Biochemist: Here are the two chains we are discussing.
Target, UPF0235 protein YM304_42320 from Ilumatobacter: MAASDWWSATETGITMSIRATPGAKQSAVMEVGPDHVRIRLAARAVEGQANAALVAFVAKLCGVRKSAVTIRRGETSRIKLVAVDGIDAPPPTLT
Starting binder, a 64-residue minibinder: SNYYKQITEVAYDAEEAVKDKDIKQKIVQAHESIADEAEQTDSEEYLRYLLEKFKSLVYEILNQ

In silico complex, binder last:
């Protein structure tokens, strides 16, 4: 079992595998597992709202602008591949 | 695990190939269920079984 199966470097940043759950009181990282990061989002379970909240939360975690964060795959799923441009590794709070 | 990543890639490929929202939602739900099972095991053999089970589920969903 590899220690960092949930993220990879890209040419312009990283990708992270995120399992996101809407409906929380506050957005928070719940667990960093071997295959993904579990995040709860302060957003209704409406696709556009939850995705926007995820982008905002990840941008804040990584210290980048929202425009640097893209849900690359899994847009309609709780299990998503999220790209973050402008960094070369996840922030310390995820390691 | 490599098998976990393969399960996820199968799901994403299938979701992206489908425009029908109901069919896409069935794929999403099947993926989430299989991922829950995959998280409960460290067995590479069982993960391989889950990958093949998921491929079969996706095939059935796409052919209905």
């Amino acid at each position: 079992m590899a220690a960092s199966d949930w993220w990879s470097a890209t040419e312009t940043g990283i990708t992270m595998s995120i399992r996101a759950t809407p409906g929380a009181k506050q957005s928070a990282v719940m667990e960093v597992g071997p295959d993904h990061v579990r995040i709860r989002l302060a957003a209704r379970a409406v696709e556009g709202q939850a995705n926007a909240a995820l982008v905002a939360f990840v941008a804040k975690l990584c210290g980048v602008r929202k425009s640097a964060v893209t849900i690359r795959r899994g847009e309609t799923s709780r299990i998503k591949l999220v790209a973050v441009d402008g960094i070369d590794a996840p922030p310390p709070t995820l390691t | 695990s490599n098998y976990y990543k393969q399960i996820t890639e199968v799901a994403y490929d299938a979701e992206e190939a489908v425009k029908d929202k109901d069919i896409k939602q069935k794929i999403v739900q099947a993926h989430e269920s299989i991922a829950d099972e995959a998280e409960q095991t460290d067995s590479e053999e069982y993960l391989r079984y889950l990958l093949e089970k998921f491929k079969s589920l996706v095939y059935e969903i796409l052919n209905q």
Every structure here, and every effect on binding, is a computational prediction and not a laboratory measurement. The first round is T8N. Good idea or bad idea for binding?

Structural biologist: Good idea; predicted affinity rises, and T8N is carried forward. Position 8 is on the binder's first helix. Thr8 has no lasting contact with the target, while Asn8 lightly touches the target's Ser17 and Ile79. Elsewhere, binder Glu32 gains a salt bridge to target Arg78, and binder Tyr12 gives up its hydrogen bond to the backbone of target Leu81. My inference is that the new charge pair matters more than the light touch from Asn8, but the contacts can't prove it.

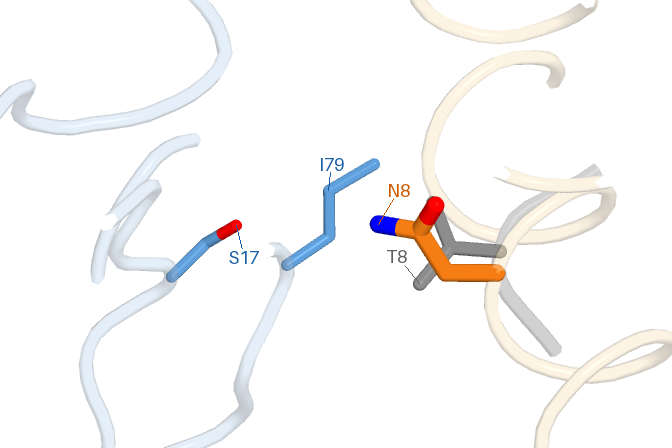
Close-up of T8N, with the old side chain in gray, the new one in orange and the target's Ser17 and Ile79 in blue. These views use one predicted model apiece and draw its polar contacts as dashes; the text counts only contacts that most of the models share.

Biochemist: Next come two changes together, Y12F and A38F. Is this variant a stronger binder than the current lead?

Structural biologist: Yes, it is predicted to be stronger, and both changes are kept. Tyr12, on helix 1, lies against the target's Arg73, Gly74 and Ile79 and hydrogen-bonds to the backbone of Ile79. Phe12 loses that bond but keeps the packing and extends it to Lys80. On helix 2, Ala38 touches nothing on the target, whereas Phe38 lightly meets Asp35. Binder Tyr4 also comes to rest on target His36. A plausible reading is that added nonpolar contact outweighs one lost hydrogen bond, though the two changes can't be separated here.

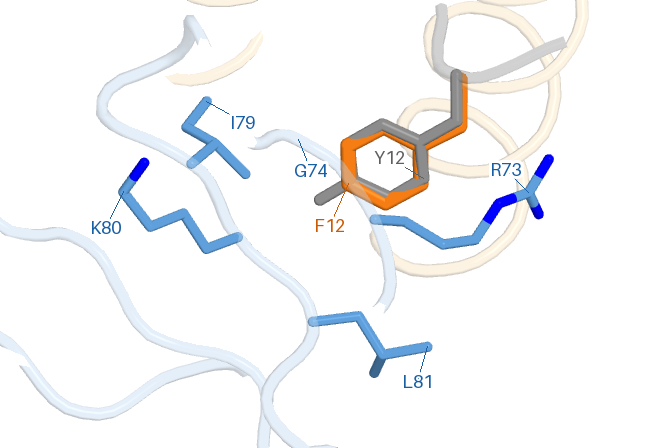
Close-up of Y12F, with the target's Arg73, Gly74, Ile79, Lys80 and Leu81.

Biochemist: Explain what H31Y does to the binding.

Structural biologist: It impairs binding badly, according to the prediction, so His31 stays. That histidine is on helix 2 and packs against target Ile79. With tyrosine there, the model no longer settles on a reliable placement of the binder, so there are no new contacts to interpret. Tyrosine is the larger side chain, and my inference is that the space beside Ile79 doesn't accommodate it.

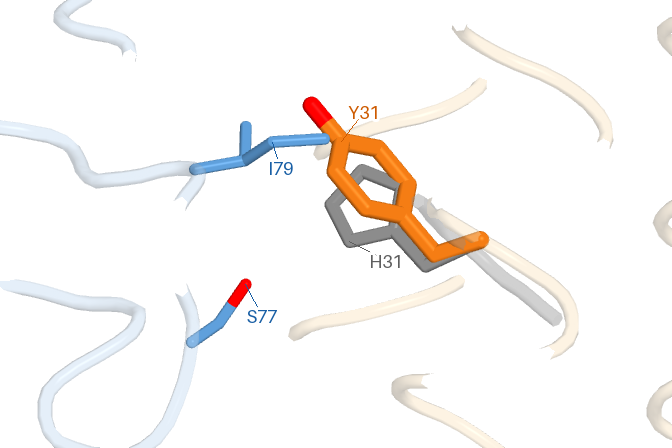
Close-up of H31Y, the variant laid onto the earlier design's pose, with the target's Ser77 and Ile79.

Biochemist: Say whether the trio N8S, F38L and E39R hurts or helps binding to the target.

Structural biologist: It hurts, and the predicted loss is large; none of the three is adopted. Glu39, on helix 2, forms salt bridges with target Arg19 and Arg38 and both packs on and hydrogen-bonds to target His36. Arg39 still reaches His36 and finds the target's Glu31 and Asp35, but it now sits near Arg38 with the same charge. Ser8 keeps only a slight touch on Ile79, Leu38 loses Phe38's light contact with Asp35, and binder Phe12 loses its packing on Ile79 and Lys80. Reversing the charge beside target arginines is a likely contributor, but the trio doesn't isolate it.

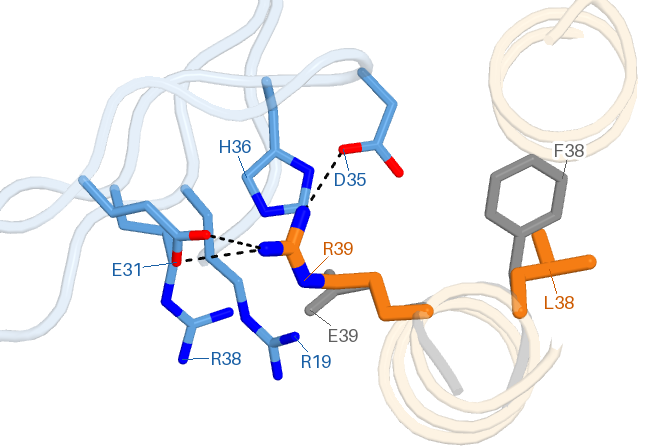
Close-up of E39R and F38L, with the target's Arg19, Glu31, Asp35, His36 and Arg38.

Biochemist: Which direction does affinity for the target move with Q29K plus L57I?

Structural biologist: Nowhere; the prediction has it staying put, and the current lead is unchanged. Position 29 is on helix 2 and position 57 on helix 3, and neither side chain meets the target before or after. With no contact made or lost, a flat result is what one would expect.

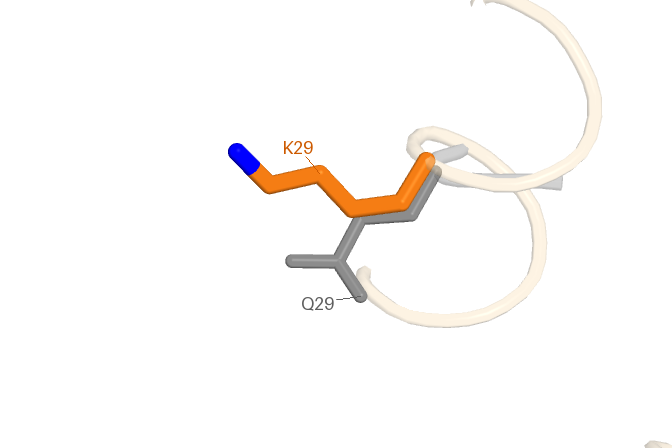
Close-up of Q29K, with no target residue close enough to be drawn.

Biochemist: Now N8Y, K24V and A35W together. Good idea or bad idea?

Structural biologist: Bad idea; predicted binding drops sharply, and all three are dropped. In the current lead these positions make only light contacts: Asn8 with target Ser17 and Ile79, Lys24 with Thr76, and Ala35 with Arg19 and Ile79. The variant has no dependable modelled placement. Two of the changes put large aromatic rings where modest side chains sit close to the target, so crowding is a reasonable inference. Which change does the most harm is unknown.

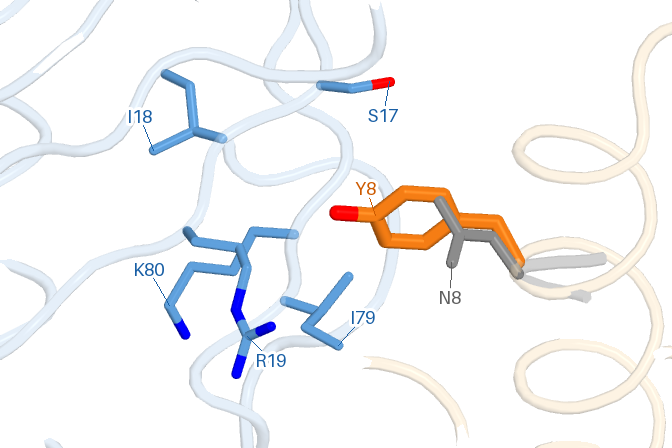
Close-up of N8Y, the variant laid onto the earlier design's pose, with the target's Ser17, Ile18, Arg19, Ile79 and Lys80.

Biochemist: Is the K19T and Q29K variant a stronger binder than the current lead?

Structural biologist: No, it is predicted to be equivalent, so the lead stands. Residue 19 is in the loop between the first two helices, and residue 29 is on helix 2. Neither the old nor the new side chains contact the target, which probably explains why swapping them has no visible effect.

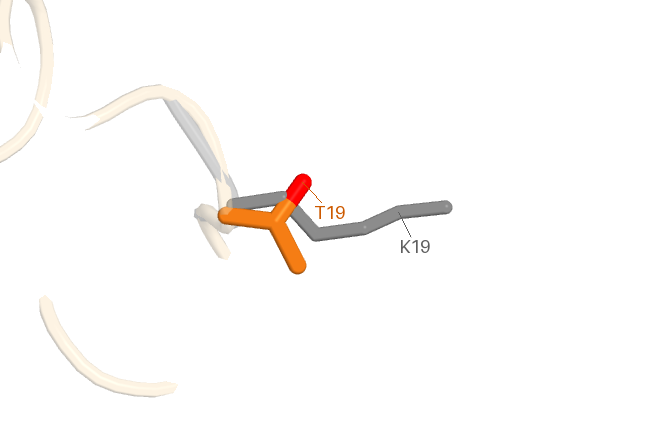
Close-up of K19T, with no target residue close enough to be drawn.

Biochemist: Explain what D13N does on its own.

Structural biologist: It leaves predicted binding essentially unchanged, and Asp13 remains in the lead. Asp13, on helix 1, has a salt bridge with target Arg73. Asparagine has no charge, but it still hydrogen-bonds to that arginine. Binder Glu16 also forms a salt bridge with Arg73, so I infer that the arginine remains well served when position 13 turns neutral.

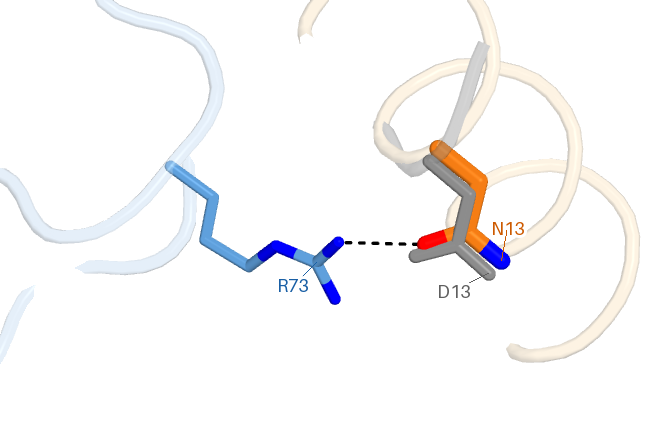
Close-up of D13N, with the target's Arg73.

Biochemist: Say whether E44I hurts or helps.

Structural biologist: Neither, by the prediction, and it isn't carried forward. Position 44 is on helix 3, out of contact with the target both as glutamate and as isoleucine. Trading a charge for a greasy side chain there gives the interface nothing to respond to, as far as the contacts show.

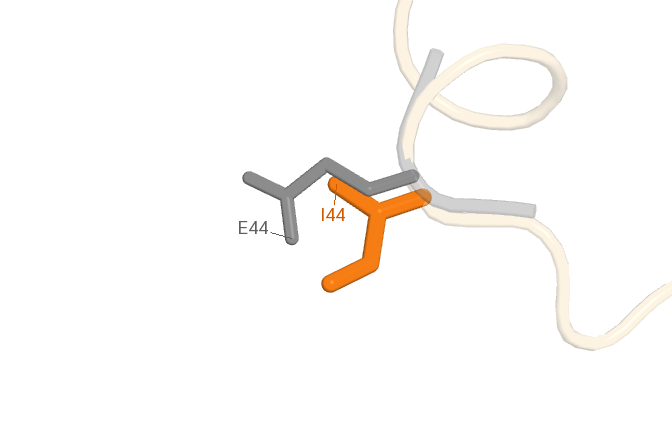
Close-up of E44I, with no target residue close enough to be drawn.

Biochemist: Which direction does affinity move with F12L?

Structural biologist: Downward, and by a lot in the prediction; Phe12 is retained. Phe12 packs against the target's Arg73, Gly74, Ile79 and Lys80. Leucine is also nonpolar, yet the model can't place this variant reliably. Since greasiness is largely preserved, I infer that the flat aromatic ring itself matters at this spot.

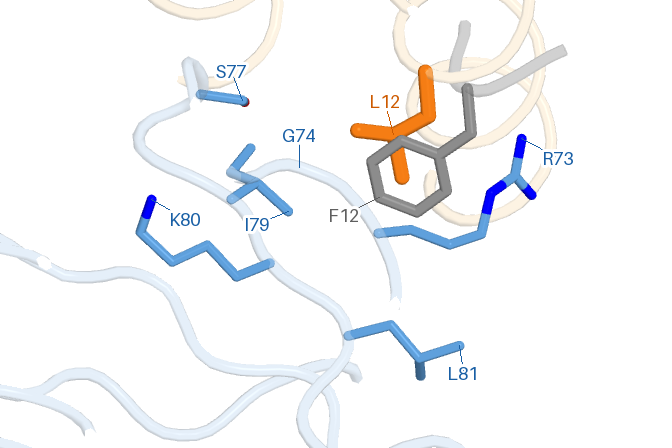
Close-up of F12L, with the target's Arg73, Gly74, Ser77, Ile79, Lys80 and Leu81.

Biochemist: Here is a pair on helix 1: E9D with E15R. Good idea or bad idea for binding?

Structural biologist: Bad idea; the predicted drop is large, and neither change is adopted. The contacts alone would suggest otherwise. Glu9 only grazes target Arg73, while Asp9 forms a salt bridge with it. Glu15 lightly touches Gly74, while Arg15 hydrogen-bonds to Thr76. So the listed contacts don't explain the loss. One tentative thought is that Arg15 adds positive charge near a target surface already rich in it, but the pair leaves that untested.

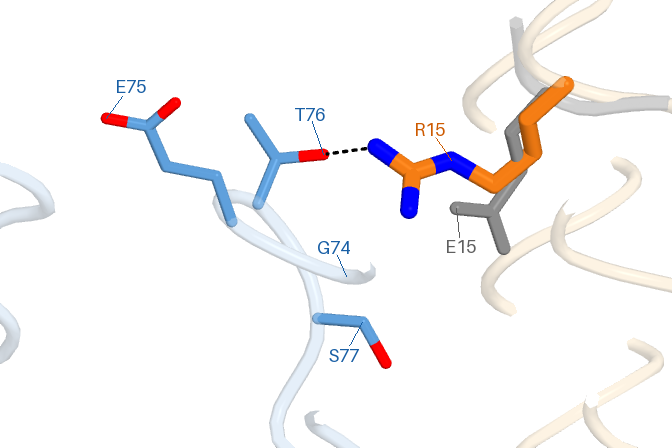
Close-up of E15R, with the target's Gly74, Glu75, Thr76 and Ser77.

Biochemist: Is the F38N variant a stronger binder than the current lead?

Structural biologist: No, it is predicted to be much weaker, and Phe38 stays. Both Phe38 and Asn38 make only a light contact with target Asp35, so the direct contact doesn't account for the result. The surroundings do shift: binder Tyr4 leaves target His36 for Asp5 and Pro34, binder Glu39 loses its hydrogen bond to His36, and the side chain of binder Lys5 bonds to the backbone of target Ser4. My inference is that the bulky, nonpolar phenylalanine helps hold this edge of the interface in place.

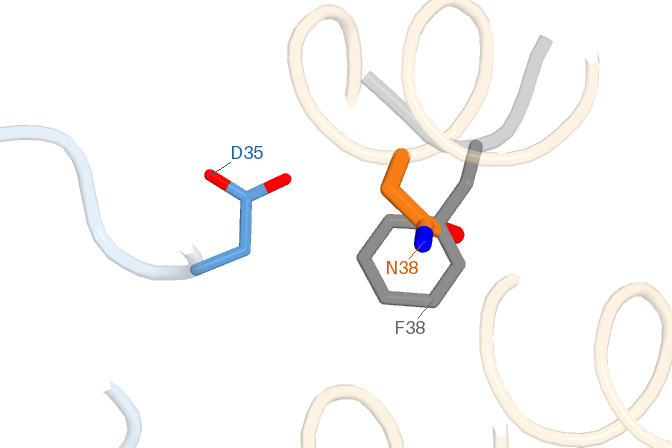
Close-up of F38N, with the target's Asp35.

Biochemist: Explain what D13N and E39D do together.

Structural biologist: They impair predicted binding, clearly though not drastically, so the lead keeps both original acids. Asn13 again replaces a salt bridge to target Arg73 with a hydrogen bond. At position 39, the shorter aspartate holds Arg38 but loses glutamate's contacts with target Arg19 and His36. D13N alone is predicted to be neutral, so suspicion falls on E39D, or on the combination. Shorter reach is the simplest inference.

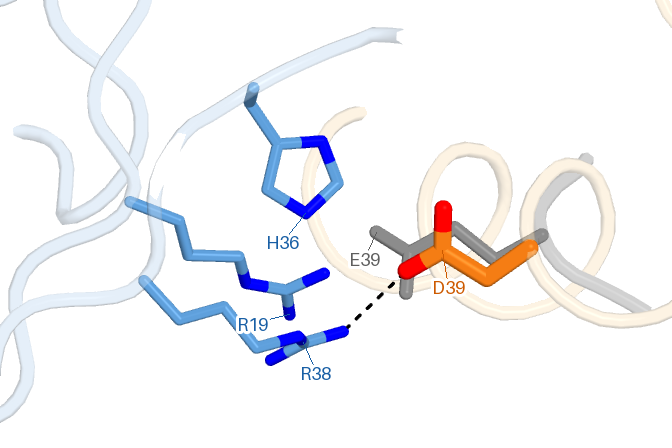
Close-up of E39D, with the target's Arg19, His36 and Arg38.

Biochemist: Say whether I27L with F38A hurts or helps binding.

Structural biologist: It hurts, with a plain predicted loss, and neither change is kept. Residue 27 is on helix 2 and doesn't contact the target in either form. Ala38 loses the light touch on Asp35, and binder Tyr4 no longer packs on target His36. The likely reason is the loss of phenylalanine's bulk, which fits the F38N result, although I27L can't be fully excluded.

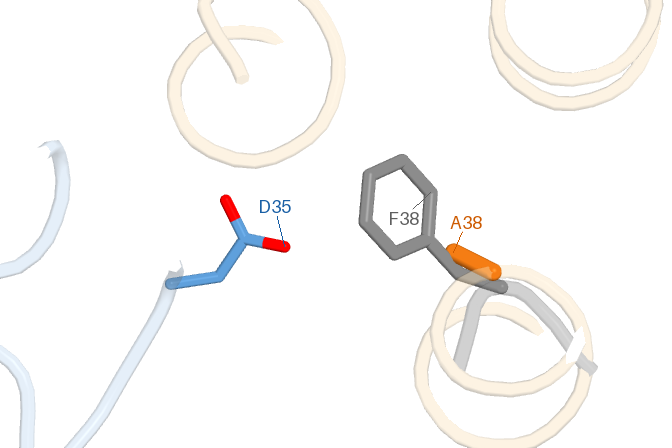
Close-up of F38A, with the target's Asp35.

Biochemist: Which direction does affinity move with D22G, E39D and F54L combined?

Structural biologist: Upward, in the prediction, and all three enter the current lead. Residue 22 on helix 2 and residue 54 on helix 3 never contact the target. Asp39 gives up His36, but this time it keeps salt bridges with both target Arg19 and Arg38. Around it, binder Asp36 adds a salt bridge to target Arg78, binder Ala35 packs on Ile79, and binder Tyr4 exchanges its hydrogen bond to His36 for one to Arg19. More charge pairing with target arginines is a sensible inference, but no single change earns the credit. E39D evidently depends on its company.

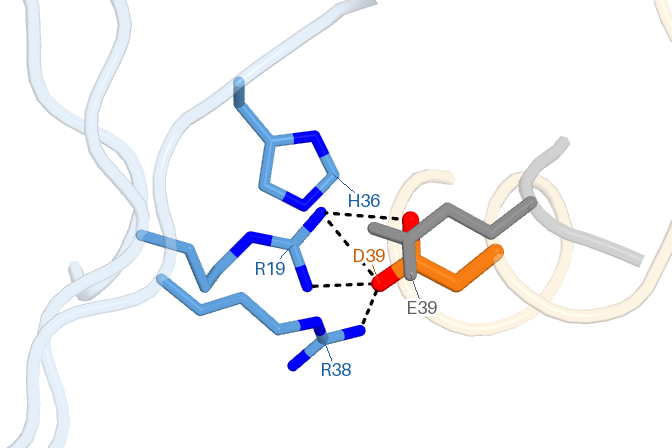
Close-up of E39D, with the target's Arg19, His36 and Arg38.

Biochemist: On that new lead, N2S, D13N and E37Q. Good idea or bad idea?

Structural biologist: Neither, really; predicted binding holds steady, and the lead doesn't change. Residue 2 on helix 1 and residue 37 on helix 2 have no target contact before or after. Asn13 still hydrogen-bonds to target Arg73 in place of the salt bridge, and binder Phe12 loses its packing on Lys80. Presumably the remaining contacts to Arg73 cushion the lost charge.

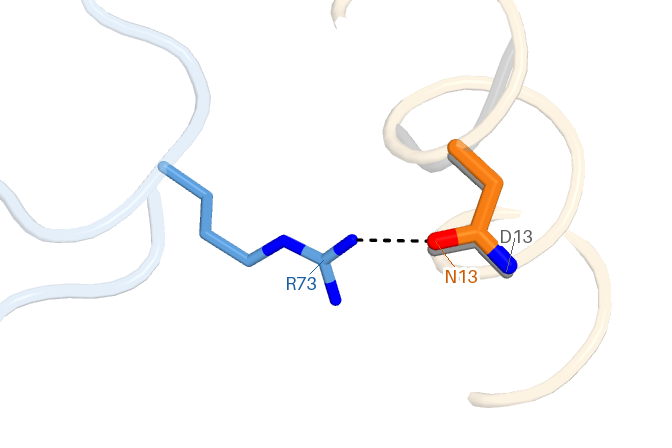
Close-up of D13N, with the target's Arg73.

Biochemist: Is the D13N and Y46E variant a stronger binder than the current lead?

Structural biologist: No, the prediction calls it equivalent, and the lead stays as it is. Position 46 is on helix 3, away from the target whether it holds tyrosine or glutamate. Asn13 keeps a hydrogen bond to Arg73, and Phe12 again loses Lys80. The same inference applies: asparagine is polar enough to serve here.

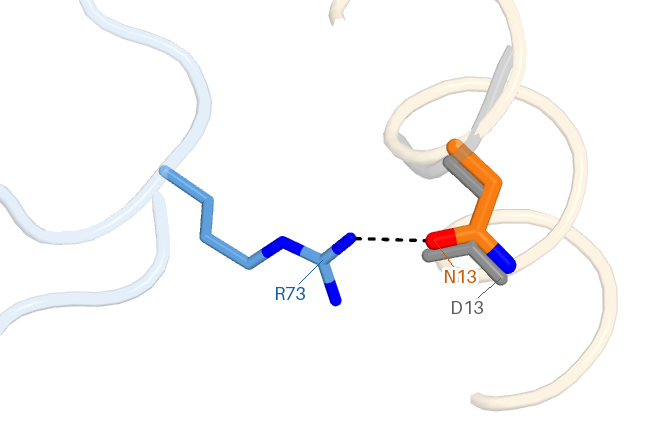
Close-up of D13N, with the target's Arg73.

Biochemist: Explain what N2R and Y4S do to the binding.

Structural biologist: They leave it about unchanged in the prediction, and the lead keeps Asn2 and Tyr4. Neither Asn2 nor Arg2 contacts the target. Tyr4 packs on target Asp35 and His36 and hydrogen-bonds to Arg19; the much smaller Ser4 retains only Asp35. Binder Glu15 gains a hydrogen bond to target Thr76, which may offset part of the loss, but the contacts don't settle it.

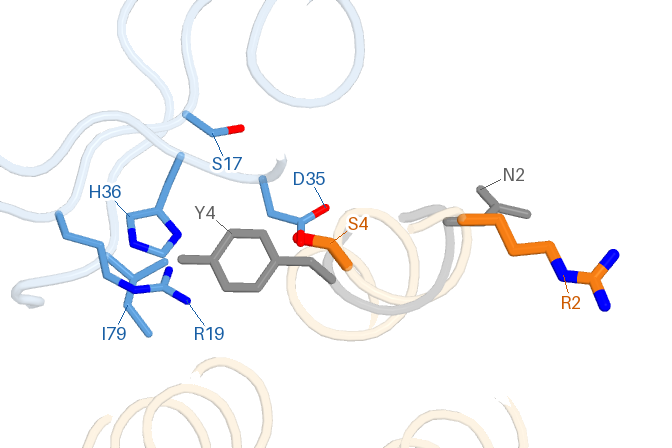
Close-up of Y4S and N2R, with the target's Ser17, Arg19, Asp35, His36 and Ile79.

Biochemist: Which design is best overall, and how does it differ from the start?

Structural biologist: The best is the lead set by D22G, E39D and F54L, which also carries T8N, Y12F and A38F. It is predicted to bind far better than the starting design, with a confident modelled interface.
Final binder: SNYYKQINEVAFDAEEAVKDKGIKQKIVQAHESIADEFDQTDSEEYLRYLLEKLKSLVYEILNQ

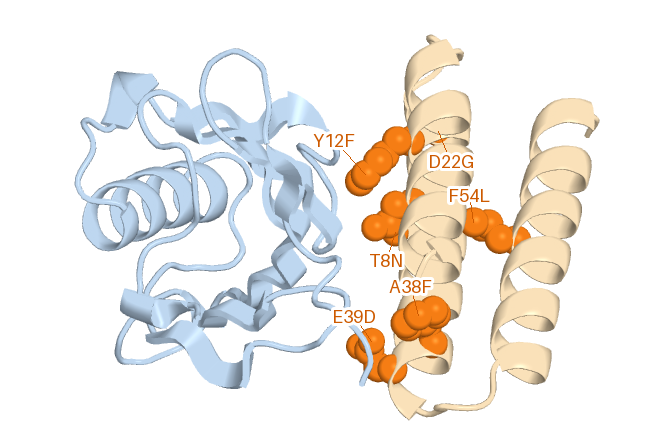
The whole final complex, target in pale blue and binder in pale orange, with the side chains that differ from the start shown as orange spheres.

Biochemist: So what does this target want from a binder?

Structural biologist: The predictions favor a nonpolar patch ringed by acids. At the patch, position 12 wants an aromatic ring against the target's Arg73, Gly74, Ile79 and Lys80. Phenylalanine serves well, and leucine is predicted to fail. Position 38 favors phenylalanine too: asparagine alone is costly, and alanine and leucine each appear in losing combinations. Its direct contact is small, so its value probably lies in supporting its neighbors.

Around the patch, the target's arginines call for negative charge. Binder Glu16 and Asp13 address Arg73, Glu32 addresses Arg78, and positions 36 and 39 address Arg19 and Arg38, with Asp36 also reaching Arg78 in the final design. Position 13 tolerates asparagine in most settings. At 39, keep an acid; whether aspartate suits depends on the other changes, and arginine appears only in a variant predicted to be much weaker.

Avoid crowding Ile79. Histidine is favored over tyrosine at 31, and modest side chains at 8 and 35 look safer than large rings, though those rings were only tried together. Be wary of arginine at 15, also untested alone. Tyr4 makes several contacts, yet serine there, alongside N2R, costs nothing noticeable, so it looks less critical than it appears.

Finally, the tested swaps at 19, 29, 44, 46 and 57, all out of contact with the target, are predicted to be neutral for binding. The predictions favor spending effort on the ring at 12, the support at 38 and the acids facing the arginines.